Designing a minibinder against TssJ

The target is TssJ, a type VI secretion system lipoprotein from a Rhodocyclaceae bacterium: MSAFIPSRRNTLSALLCAAVLAVTGCSSTPDPTVVAATIQAEENLNPDATGRPSPLVIRVYELKALSSFKDADFFSLWDSDQQTLGADLVSREEMVLRPGDTNSVQRITKSDTRFIGVVAAYRDLERAVWRASMPVTPEKTTAMNVKLDDRSVTITGGVQ

The starting binder has 81 residues: MSFLEEIRELLEKLKEKYGFDLEESQDGDIYHFKIENKKFSSSLIVDLKYQEAFIAGRNGEPIKEIKEIEKELEKILKKYK

In silico complex, binder last:
Amino acid sequence: MSAFIPSRRNTLSALLCAAVLAVTGCSSTPDPTVVAATIQAEENLNPDATGRPSPLVIRVYELKALSSFKDADFFSLWDSDQQTLGADLVSREEMVLRPGDTNSVQRITKSDTRFIGVVAAYRDLERAVWRASMPVTPEKTTAMNVKLDDRSVTITGGVQ
Amino acid sequence: MSFLEEIRELLEKLKEKYGFDLEESQDGDIYHFKIENKKFSSSLIVDLKYQEAFIAGRNGEPIKEIKEIEKELEKILKKYK
Repeated sequence: MSAFIPSRRNTLSALLCAAVLAVTGCSSTPDPTVVAATIQAEENLNPDATGRPSPLVIRVYELKALSSFKDADFFSLWDSDQQTLGADLVSREEMVLRPGDTNSVQRITKSDTRFIGVVAAYRDLERAVWRASMPVTPEKTTAMNVKLDDRSVTITGGVQ
Repeated sequence: MSFLEEIRELLEKLKEKYGFDLEESQDGDIYHFKIENKKFSSSLIVDLKYQEAFIAGRNGEPIKEIKEIEKELEKILKKYK
């Protein structure tokens, strides 16, 4: 009666399979950094000289730091944002808002993004609050409400 | 030639002169022209409902490229008032 020694061959196969499973189980990935924004344009948005609401162009920046963004005047930032922001600039997007628009957007940001900056090209720049920013927490979802009224942009929100 | 076609012609002419990229998009009666290169970026909005057009963020002393767009745009706007 020949003895089966399947446990020695099965033990070697099991060790090989366990080694393969251990290798495949060692991967780890950081959680994505997410911005979930609701962009709300009021009905009285960006009035012209006659008081009629008008379309508004905004730019949404992903930034590493705020110093260049906060220190710039409107024209250096609006006309020459790439040069003005320099190394602080990670990404940008430009969009047009109509009076009364509400848009919801969700973005996975670049890993080095630390802030969202919004610039609004209001017609009445002299009286406008045309700039707002908010920190972004790495590897978390940051919820934002971006409100654009007649002459002001504001950002509220935080980590979910 | 329509109001919008005159604006398109102006922007293509100045694109060749200054070497900027030009991207057009539309939402209803609103046309958005994104104008940029490594040196500058700008936005022109055309509102066909009112036959209006404007460069977003035009207070103070814009750079040469934007100044010429504004100047030529004003000529077109006067024609359609």

The binder's strands lie across a hydrophobic patch formed by target P55, V57 and V96. Around it are a target helix bearing F75, W78 and D79, and loops carrying D48, R52, R98 and R123. All structures and outcomes here are computed, and none is measured.

What does A56W do, at a loop alanine that rests against target V57 and hydrogen-bonds through its backbone to target W78?

Prediction: The swap is expected to hurt badly. Tryptophan contacts target A121 instead, and binder S43 loses target V57 and E94, suggesting that the large ring displaces its neighbours.

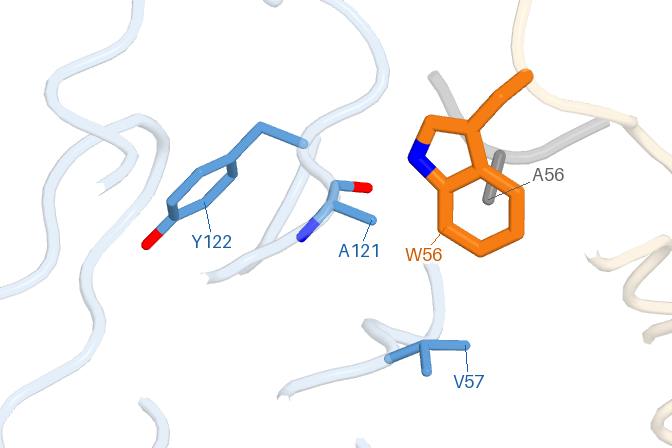
A56W near target V57, A121 and Y122, with the old side chain gray, the new one orange and target residues blue. Throughout, dashed lines are the polar contacts of just the one model drawn; the text goes by what most predictions agree on, which may be fewer bonds.

What about I30F, at a second-strand isoleucine touching target P55?

Prediction: The predicted effect is strongly negative. Phenylalanine keeps that contact and also reaches target R98, so the contacts do not explain the drop.

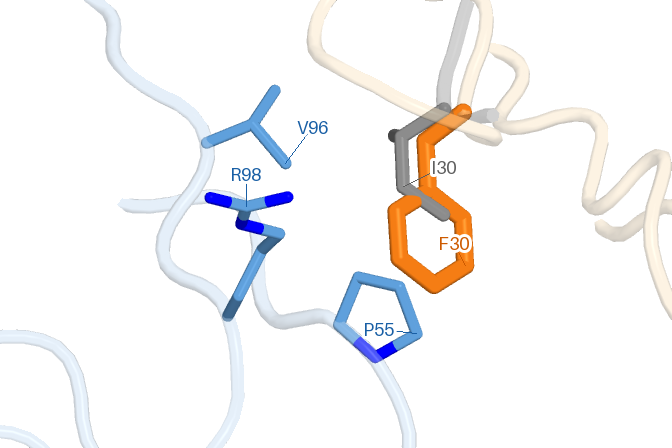
I30F beside target P55, V96 and R98.

How does F54A fare, removing a fourth-strand ring that lies against target R123?

Prediction: It is predicted to impair binding severely. Alanine makes no lasting contact, and binder N59 loses target L125. The ring probably supplies packing that a methyl group cannot.

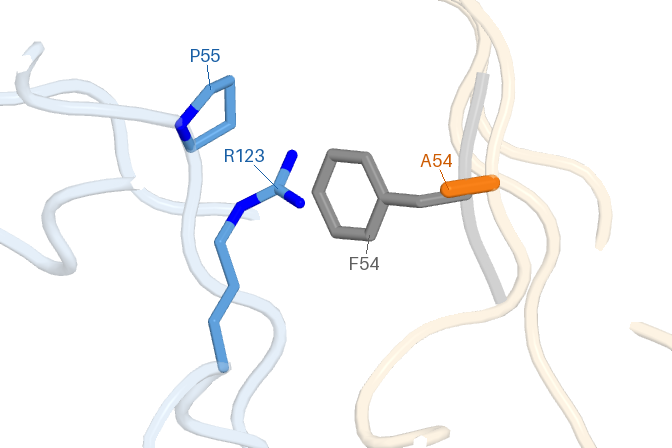
F54A with target P55 and R123.

What follows from G28K, at a loop glycine that grazes target R98?

Prediction: The swap is predicted to be neutral and is not kept. Lysine lies against target R98, while binder D27 loses its backbone hydrogen bond to that arginine. This loss and the like charges may offset the added packing.

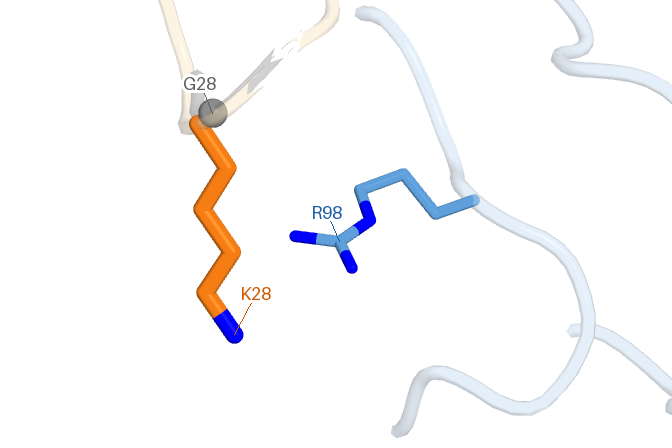
G28K next to target R98.

And G57V, at a loop glycine lightly touching target F74, F75, W78, A121 and L125?

Prediction: This is predicted to be highly deleterious. The valine meets target F74 and W78, but binder A56 loses its hold on target V57 and W78. A branched side chain may distort this loop.

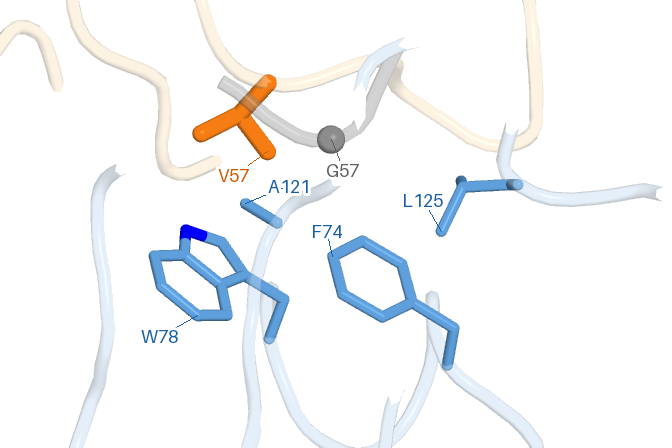
G57V among target F74, W78, A121 and L125.

What does R58Y do, where the loop arginine only brushes target F75?

Prediction: It is predicted to improve binding, and this design becomes the running best. Tyrosine has no steady target contact here, leaving the reason unclear.

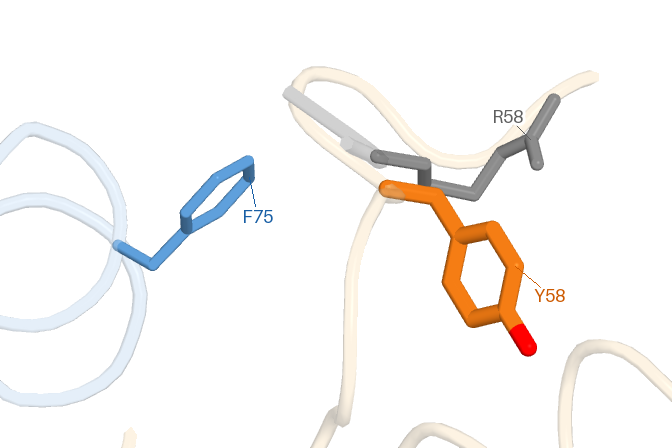
R58Y near target F75.

How about I45F, at a third-strand isoleucine seated on target P55, V57 and V96?

Prediction: The predicted effect is negative and large. Phenylalanine touches target V57, W78 and A121, and the binder sits differently. The ring is probably too bulky for the original fit.

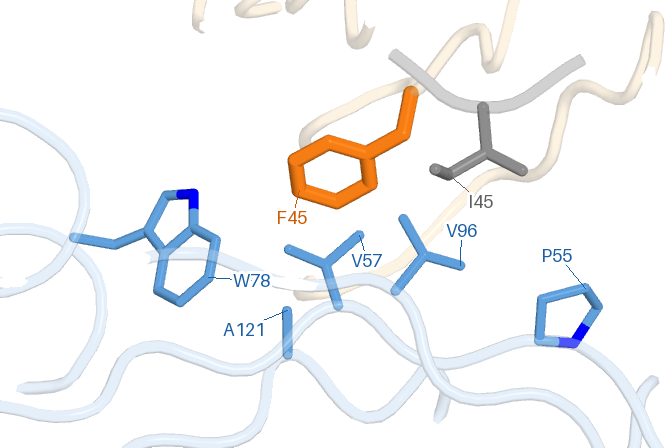
I45F with target P55, V57, W78, V96 and A121.

What comes of N59Y, at a loop asparagine that leans on target F75 in the running best?

Prediction: It is expected to hurt greatly. Tyrosine retains target F75 and adds L125, which gives no evident cause for the setback.

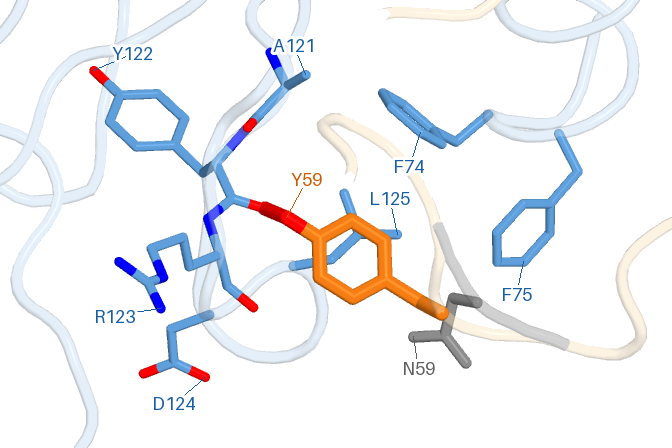
N59Y amid target residues including F75, R123 and L125.

What happens with Y50W, at a loop tyrosine lying against target R52?

Prediction: The swap is predicted to impair binding. Tryptophan keeps the same partner, but binder K34 and K39 lose target E94 and S80, respectively. The larger ring may nudge the binder's sheet.

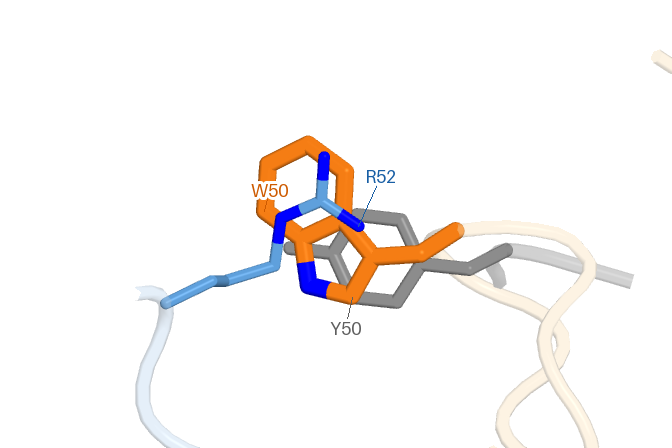
Y50W beside target R52.

And I66E, at a second-helix isoleucine in marginal contact with target D79?

Prediction: The predicted effect is neutral, so isoleucine stays. Glutamate brings a like charge near target D79, perhaps tolerated because the position is peripheral.

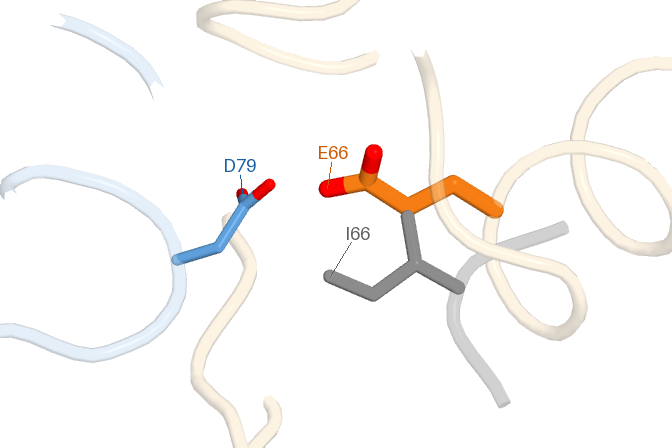
I66E near target D79.

What does N59M do at the loop asparagine next to target F75?

Prediction: It is predicted to be strongly deleterious. Methionine touches target L125 instead, and binder K34 and S43 lose packing with target E94 and V57. Taken with the tyrosine result, this suggests the position suits a small polar residue.

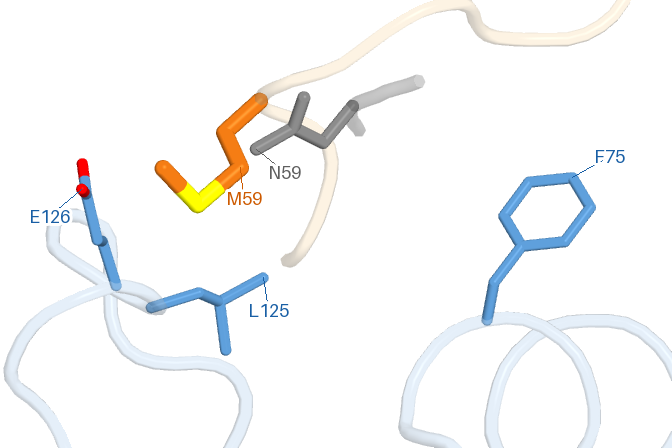
N59M with target F75, L125 and E126.

How does D29L fare, at a loop aspartate that skims target R98?

Prediction: The swap is expected to hurt severely. Leucine finds no stable partner on the target. The contacts offer no explanation, though aspartate may better support the binder's turn.

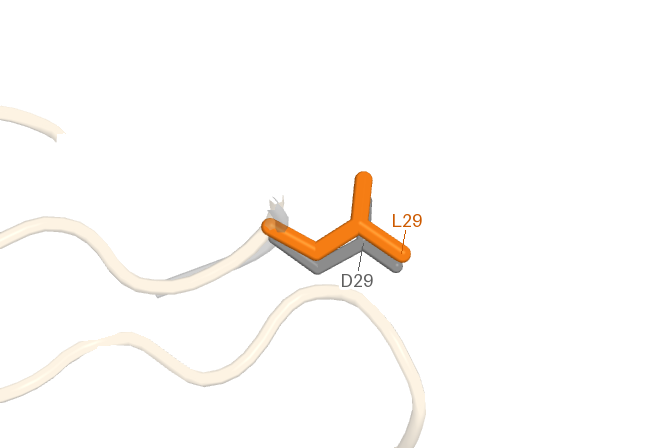
D29L, with no target residue close enough to draw.

What about F54Y, adding a hydroxyl to the fourth-strand ring against target R123?

Prediction: The predicted effect is positive, and the swap joins R58Y in the running best. Tyrosine preserves the packing that alanine loses and hydrogen-bonds to the backbone of target P55, probably anchoring the strand. Binder Y58 now also touches target F75 and hydrogen-bonds to target D79.

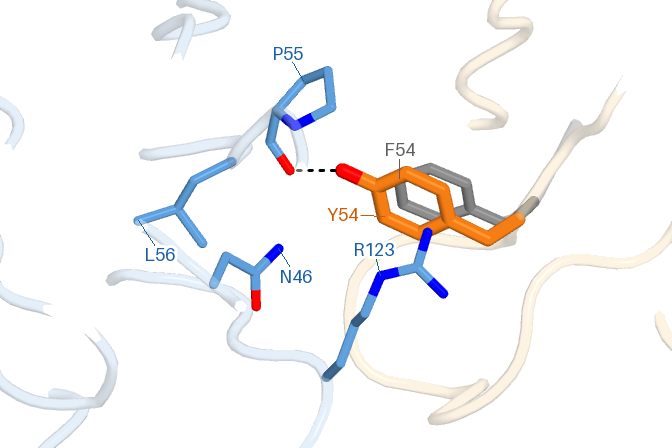
F54Y among target N46, P55, L56 and R123.

What follows from E52R, at a fourth-strand glutamate that forms a salt bridge with target R52 but sits near target D48?

Prediction: It is predicted to impair binding sharply. The new arginine pairs with target D48 but faces the like charge of target R52, and binder Y58 loses target F75 and D79. The original pairing seems to position the binder better.

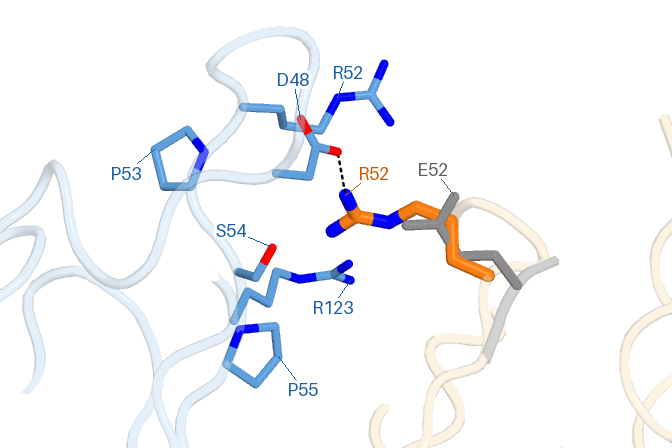
E52R with target residues including D48, R52 and R123.

What does G60L do, at a loop glycine just within reach of target D48, A49 and R123?

Prediction: It is predicted to be beneficial and is carried forward. Leucine nestles against all three and target D124, with a backbone hydrogen bond to target A49. Binder G57 and N59 gain backbone hydrogen bonds to target A121 and R123. Filling this space probably outweighs the few contacts lost elsewhere.

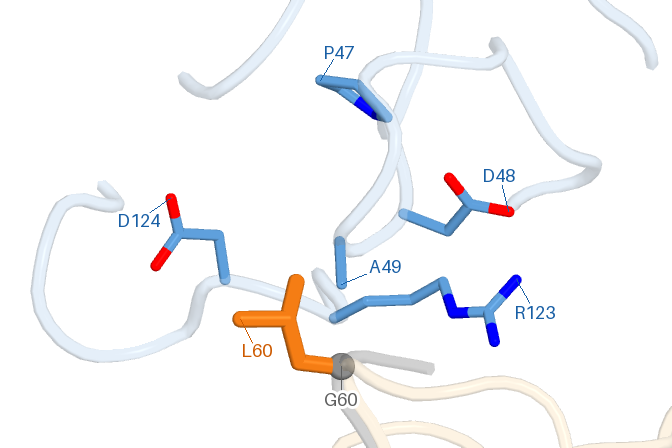
G60L among target P47, D48, A49, R123 and D124.

The best design overall combines R58Y, F54Y and G60L, and is predicted to bind far better than the start, with a confidently modelled interface: MSFLEEIRELLEKLKEKYGFDLEESQDGDIYHFKIENKKFSSSLIVDLKYQEAYIAGYNLEPIKEIKEIEKELEKILKKYK

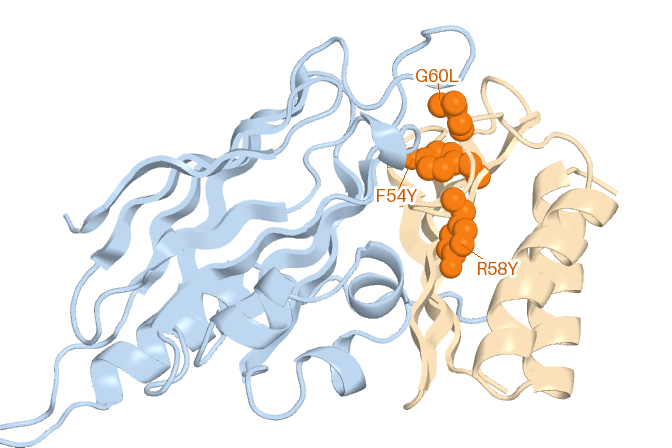
The final complex, with the target pale blue, the binder pale orange and the changed side chains as orange spheres.

What does this target want from a binder? The predictions favor isoleucine over phenylalanine at binder positions 30 and 45 on the hydrophobic patch, with small residues at 56 and 57. They favor tyrosine at 54 for both packing and hydrogen bonding, tyrosine at 58 beside the target helix, leucine at 60 between the target loops, and glutamate at 52 opposite target R52. Binder H32, E36, S41 and S43 supply polar contacts at both start and finish, though no swap tests them.

The predictions disfavor extra bulk at binder positions 30, 45, 50, 56, 57 and 59, removing the ring at 54, reversing the charge at 52, and replacing aspartate 29 with leucine. Charges added at binder positions 28 and 66, next to like charges on the target, bring no predicted gain.